The target is a DUF6634 family protein from Bradyrhizobium.

Target sequence: MLTRFFRFLDPTLISPDLAPRLRRLADDCEQLKAHGIVTPQMLRNAPLLEAWTPALTPEGLHLVGRAFGHPVHGDRTVMTSQLWWADPEGQWMRSLSRFYRLGSPINVDDLRGPGATVH

Starting nanobody, numbered sequentially along the chain: QVQLQESGGGLVQAGGSLRLSCAASGTLSIILLMGWYRQAPGKERELVASIGAFGIPKYADSVKGRFTISRDNAKNTVYLQMNSLKPEDTAVYYCAVLFFDLDGDPEVTNYWGQGTQVTVSS

Co-folded model of the target and the binder:
């Protein structure tokens, strides 16, 4: 019944990396609980997300934006996995998969003309 | 792939009200933002109001307190309630929808309606 309406609930679709992602999330939960802050070390390898905006799916809240990660991977538009935590000061957030450093939200004033693509 | 159906424009006397609607259909994409822009003759297109996934609005200073944007996520529809209209509000009003396209290469794309004329007479 439920999996007909919400395919993401189907246990046959569990990715091989879900369990290790959940373990890392739990470890980060313990660190955040113990220290009350996200440290520079926790953000050292976090990609930067620019021109971001919230998106909702049946799985929950996500961000869509342009990610800047390793030097090998040029500019890329991504949708994050489900969000779990966010910095009250707006400098980071934690998805199921990883921390992201946050740049600026999307600037809606920059939308131009019919059919224009937002970068 | 995405179709925008605008309605609600027209001629109104100063101090009057109009309600614009824009319904988005035919999409396999995630709708990120919906909004209204306007363009008066000889002027650049400007943001009037936008509303994101959580219903948090943004308004141009010139319409704040007079216009209200709202969004019906079940119908993928955005509304603009325009009260206390002034001759300066005369423009073509365009619906805009920003979405994340899941089909093909992932990217953020926007679509614009064809525009609807709002004319406010003295």
């Amino acid at each position: 019944m439920l999996t007909r309406f919400f395919r993401f609930l189907d246990p046959t679709l569990i990715s091989p990396d879900l369990a290790p992602r959940l373990r890392r999330l739990a470890d980060d939960c313990e660190q955040l609980k113990a220290h009350g802050i996200v440290t520079p070390q926790m953000l050292r390898n976090a990609p930067l997300l620019e021109a971001w905006t919230p998106a909702l799916t049946p799985e929950g809240l996500h961000l869509v934006g342009r990610a800047f990660g390793h030097p090998v991977h040029g500019d890329r538009t991504v949708m994050t996995s489900q969000l779990w935590w966010a910095d009250p000061e707006g400098q980071w957030m934690r998805s199921l998969s990883r921390f992201y450093r946050l740049g600026s939200p999307i600037n809606v004033d920059d939308l131009r003309g019919p059919g224009a693509t937002v970068h | 792939q995405v179709q925008l159906q605008e309605s609600g424009g027209g001629l109104v006397q100063a101090g009057g009200s109009l309600r614009l609607s824009c319904a988005a259909s035919g999409t396999l994409s995630i709708i990120l933002l919906m909004g209204w822009y306007r363009q008066a003759p000889g002027k650049e297109r400007e943001l009037v109001a936008s509303i994101g996934a959580f219903g948090i609005p943004k308004y141009a200073d010139s319409v704040k307190g007079r216009f209200t944007i709202s969004r019906d996520n079940a119908k993928n529809t955005v509304y603009l309630q325009m009260n206390s209209l002034k001759p300066e509000d005369t423009a073509v009003y365009y619906c805009a929808v920003l979405f994340f396209d899941l089909d093909g290469d992932p990217e953020v794309t926007n679509y614009w309606g064809q525009g609807t004329q709002v004319t406010v007479s003295s």

All structures and effects on binding here are a prediction model's plausible guesses, not measurements.

The first mutant carries F54->W and P106->N. Binder F54, in CDR2, rests against target P54, L56 and L61, while P106, in CDR3, grazes target T77. Introduce both and what you get is a large decline in predicted binding. The model finds no reliable placement for the binder, so neither change can be singled out.

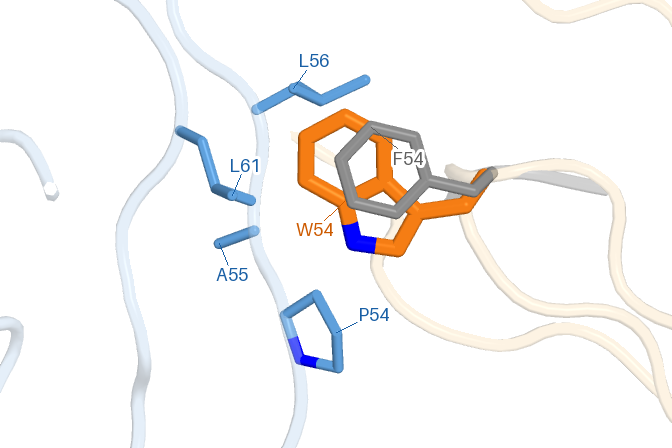
F54->W overlaid on the earlier pose near target P54, L56 and L61, with the old side chain gray, the new one orange and target residues blue. In every panel, a dashed line is a polar contact in that particular model; only those that persist from model to model count as bonds in the text.

Next come L32->H, F54->H and E107->Y. Binder L32, in CDR1, lies against target T53, A55 and V64, F54 covers the patch around target L56, and E107 brushes target T77 and T117. As a result of these changes, much predicted affinity is lost. The binding mode is uncertain, possibly because polar histidines suit these largely nonpolar surfaces poorly.

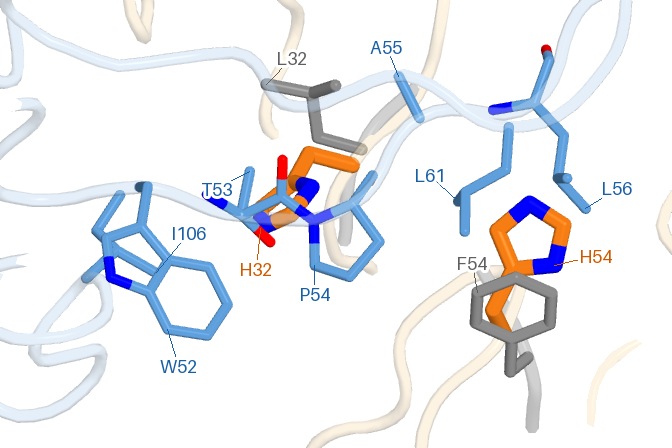
L32->H and F54->H overlaid on the earlier pose near target T53, P54, A55 and L56.

L33->I alters a CDR1 residue touching target V108, and D105->N a CDR3 residue with no stable contact. The binder bearing both is predicted to engage the target more tightly than the starting design, and becomes the working design. I33 keeps the contact with target V108, and binder E107 gains a hydrogen bond to target T77. Either a better-fitting branched side chain or a less negative CDR3 could be responsible.

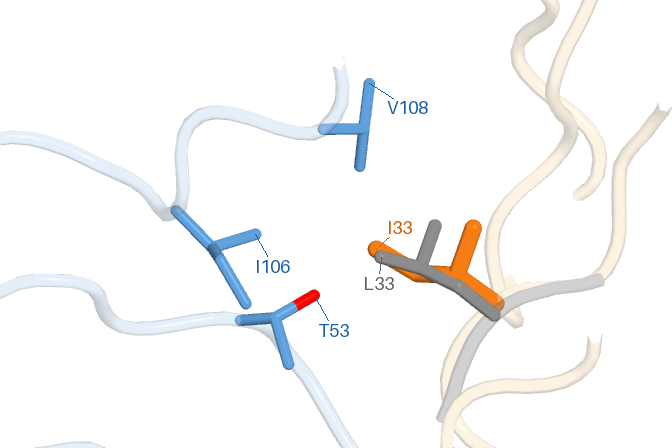
L33->I beside target T53, I106 and V108.

G52->D adds a side chain at a CDR2 position with no lasting contact. This mutant is a stronger predicted binder than the working design, and the change is kept. D52 now meets target P54, and binder I33 reaches target T53. The gain may come from filling space, since no salt bridge appears.

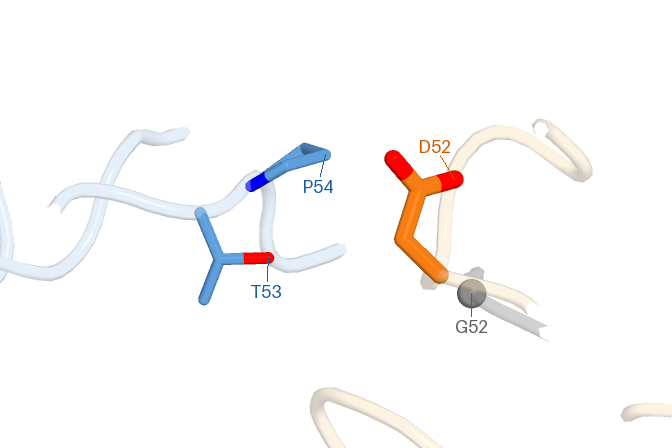
G52->D beside target T53 and P54.

L98->F enlarges a CDR3 residue lying against target L111. The model reports impaired binding. F98 still meets target L111, and binder I33 adds target I106, so the contacts do not explain the decline.

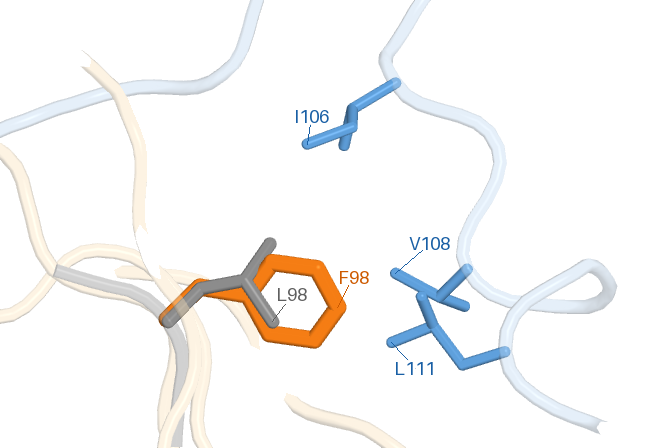
L98->F beside target I106, V108 and L111.

A53->T alters a CDR2 residue nestled against target A55 and L56. Introduce it and predicted binding declines. The threonine touches target P54 and A55 but not L56, and binder I33 loses target T53. A branched side chain may be too bulky this close to the target strand.

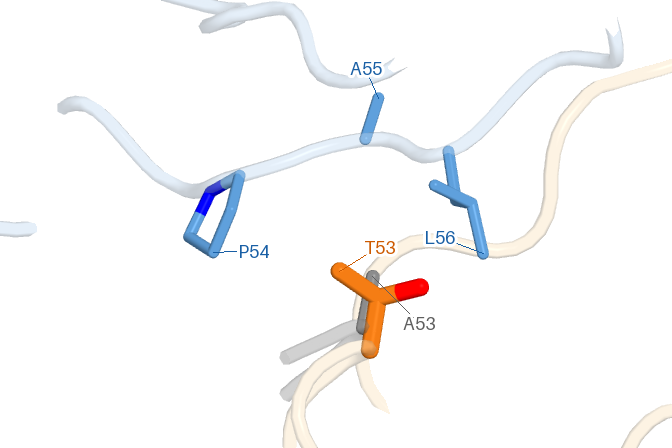
A53->T beside target P54, A55 and L56.

I30->V, F54->L and K58->L come together. In the working design, I30 touches target M79, F54 touches target P54 and L61, and K58 forms a salt bridge with target D109. As a result of the three changes, computed affinity falls sharply. No dependable complex emerges. Leucine cannot keep the salt bridge, though the two smaller hydrophobic side chains may also contribute.

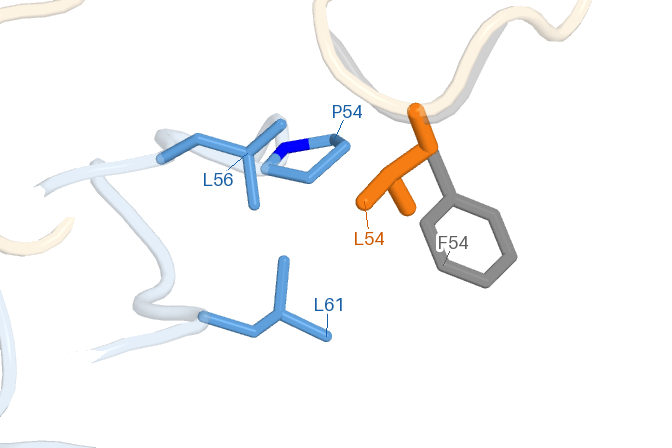
F54->L overlaid on the earlier pose near target P54, L56 and L61.

Another mutant pairs A53->T, beside target A55 and L56, with F100->L in CDR3, where the ring spans target V64, T77 and M79. The binder bearing both is expected to engage less tightly than the working design. The threonine again trades target L56 for P54, and L100 holds target V64 and M79 but loses T77. Since A53->T is unfavorable alone, the cost of removing the ring is unclear.

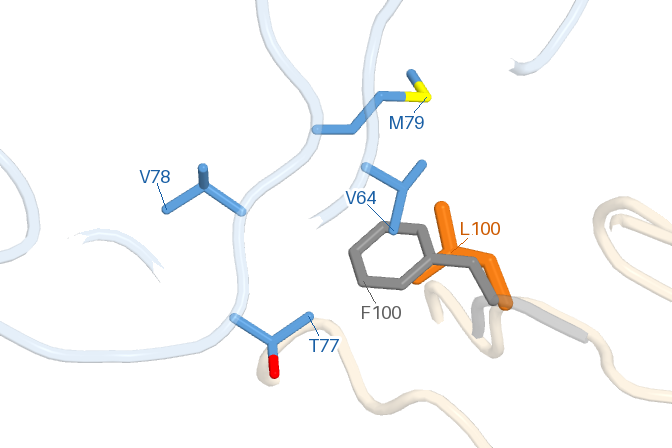
F100->L beside target V64, T77 and M79.

L32->F, A53->K and F100->H alter all three binder loops. The old residues share a surface: L32 and A53 both touch target A55, and L32 and F100 both touch target V64. This mutant is a far weaker predicted binder than the working design. It has no trustworthy pose, and added bulk, charge or polarity could each disturb the fit.

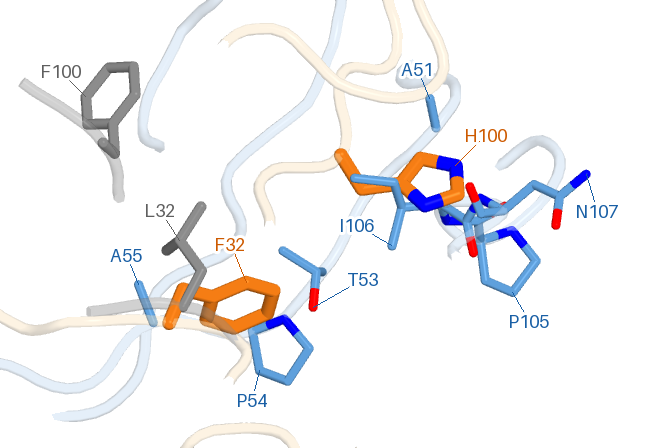
F100->H and L32->F overlaid on the earlier pose, with target T53, P54, A55 and I106.

P57->A, at a CDR2 position without a regular target partner, is combined with F100->L, at the contact with target V64, T77 and M79. The model reports severely impaired binding and cannot settle on a complex. The earlier mutant containing F100->L keeps its pose, which suggests that P57 helps shape CDR2, though P57->A is not tested alone.

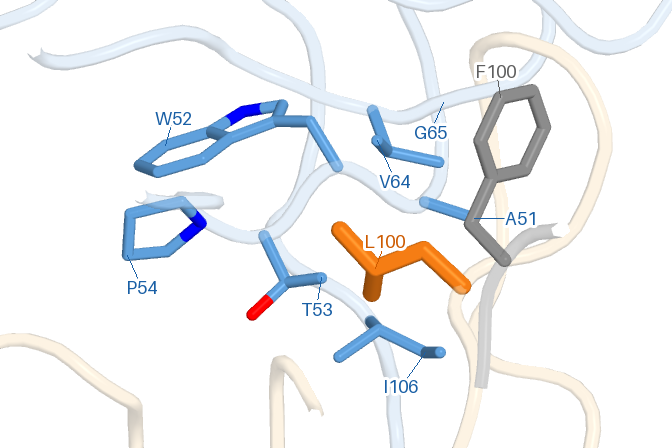
F100->L overlaid on the earlier pose, with target W52, T53 and V64.

T109->K and N110->T change neighbors in CDR3. T109 has no persistent contact, and N110 only skims target L111 and R112. Introduce the pair and you get essentially no shift in predicted binding, so neither is kept. K109 finds no partner and T110 just reaches target L111, as might be expected at the edge of an interface.

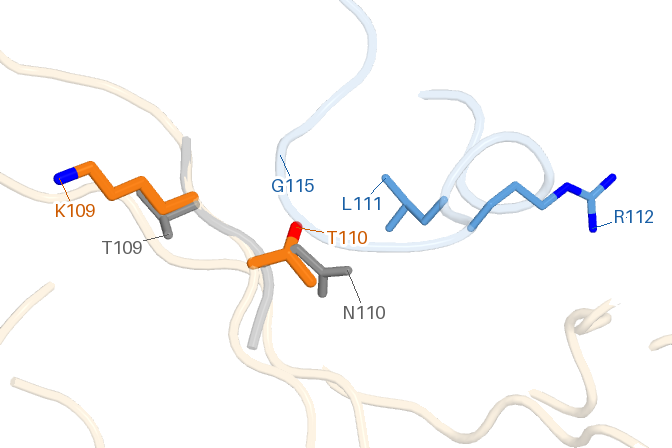
N110->T and T109->K with target L111, R112 and G115.

P106->L replaces the CDR3 proline that grazes target T77. As a result, a great deal of predicted affinity is lost. L106 lightly touches target R76 and T77, but the binder shifts: D52 leaves target P54, A53 leaves target A55, and framework W112 loses a hydrogen bond to the backbone of target R112. In this background, accommodating leucine seems to cost contacts elsewhere.

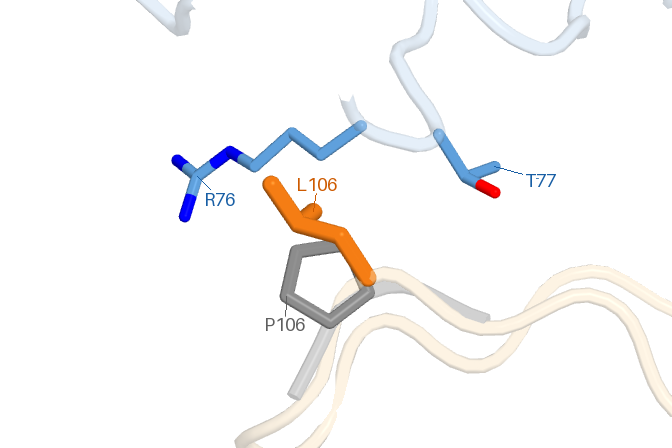
P106->L beside target R76 and T77.

The next changes are L32->F, L98->I and L102->D. Binder L32 sits on target T53, A55 and V64, L98 meets target L111, and L102 brushes target M79. The binder bearing them is modelled as engaging far less tightly than the working design. Its placement is unresolved. Both mutants containing L32->F fare badly, which suggests crowding there without isolating it.

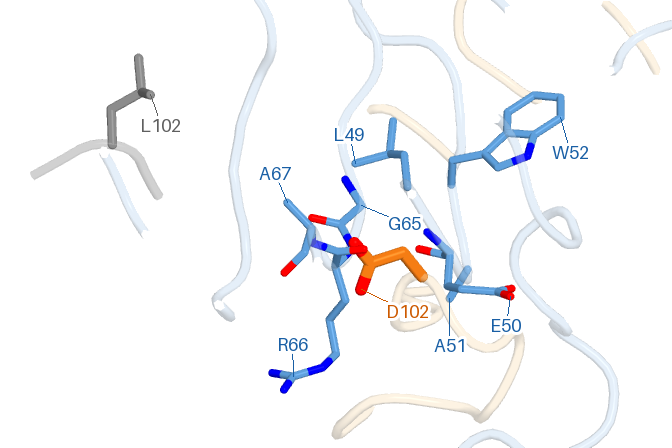
L102->D overlaid on the earlier pose, with target E50, W52 and R66.

T109->K is then tried alone, at a position making no consistent contact. This mutant is about the same as the working design in predicted binding and is not adopted. K109 stays free of the target. Binder I33 loses target T53, A53 loses target A55, and W112 loses its hydrogen bond to target R112, so these contacts seem to matter little.

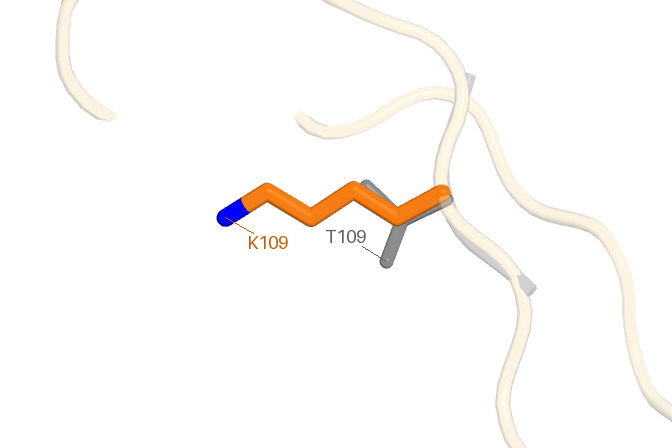
T109->K, with no target residue close enough to draw.

F54->V, P106->L and T109->K are now combined. Binder F54 leans on target P54 and L61, P106 grazes target T77, and T109 has no partner. The model reports improved binding, and all three changes enter the working design. V54 touches target P54 and L56, L106 settles against target R76, and K109 remains free. Framework L47 gains target D109, while binder A53 loses target L56 and W112 loses its packing against target R112. Since P106->L alone is harmful and T109->K alone is neutral, the smaller V54 may permit a seating that suits L106, although F54->V is never isolated.

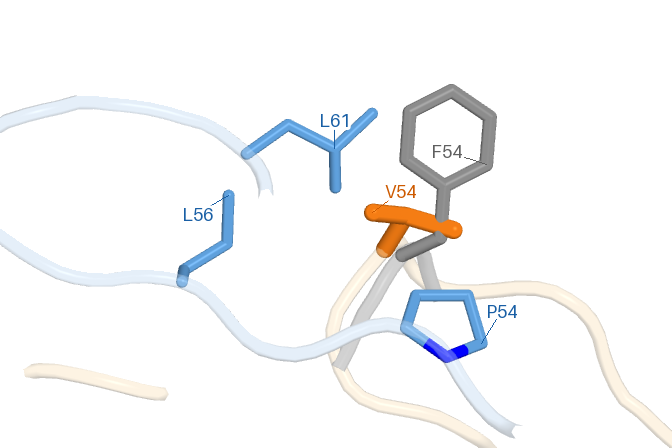
F54->V beside target P54, L56 and L61.

N105->D and L106->V alter two CDR3 residues at target R76, which N105 brushes and L106 lies against. Introduce them and predicted binding declines steeply. No credible pose remains, even though aspartate might be expected to pair with arginine. Valine may be too short, or the added charge may rearrange the loop.

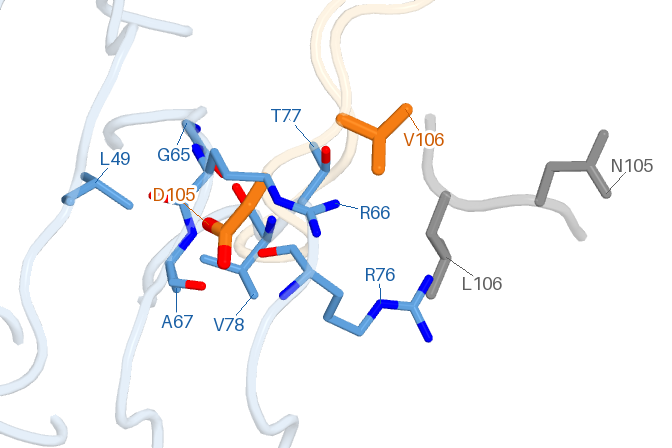
N105->D and L106->V overlaid on the earlier pose, with target R66, R76 and T77.

The best design overall carries L33->I, G52->D, F54->V, D105->N, P106->L and T109->K, and is predicted to bind far better than the starting nanobody.

Final sequence: QVQLQESGGGLVQAGGSLRLSCAASGTLSIILIMGWYRQAPGKERELVASIDAVGIPKYADSVKGRFTISRDNAKNTVYLQMNSLKPEDTAVYYCAVLFFDLDGNLEVKNYWGQGTQVTVSS

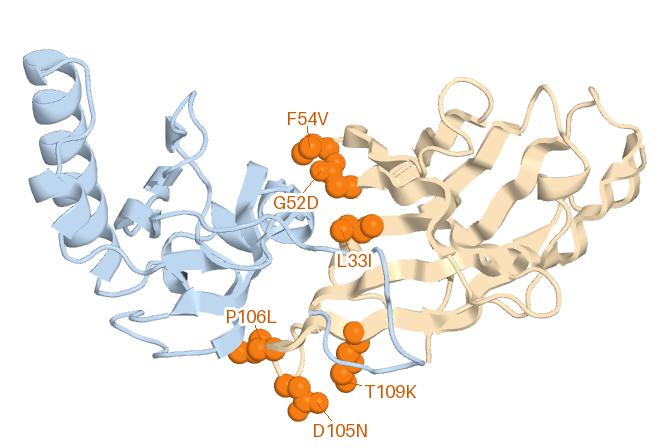
The final complex, with the target pale blue, the binder pale orange and side chains that differ from the start as orange spheres.

The predictions favor closely fitted, mostly nonpolar side chains against this target's strands: binder I30 on target M79, L32 on target T53, A55 and V64, and F100 across target V64, T77 and M79. Along target P54 to L56, they favor aspartate over glycine at binder position 52 and a small alanine at 53. Valine at binder position 54 does well in combination with leucine at 106, which reaches target R76.

The target loop from V108 to L111 is held by binder I33, L47, L98, N110 and W112, with a hydrogen bond from binder Y37 to the backbone of target V108 and a salt bridge from binder K58 to target D109. Binder position 109 accepts either threonine or lysine.

The predictions argue against extra bulk at binder positions 53 and 98, and against P106->L on its own. Less certainly, because these changes appear only in combinations, they disfavor rings at binder position 32, histidine at 54 or 100, tryptophan or leucine at 54, and the loss of P57 or of the positive charge at 58.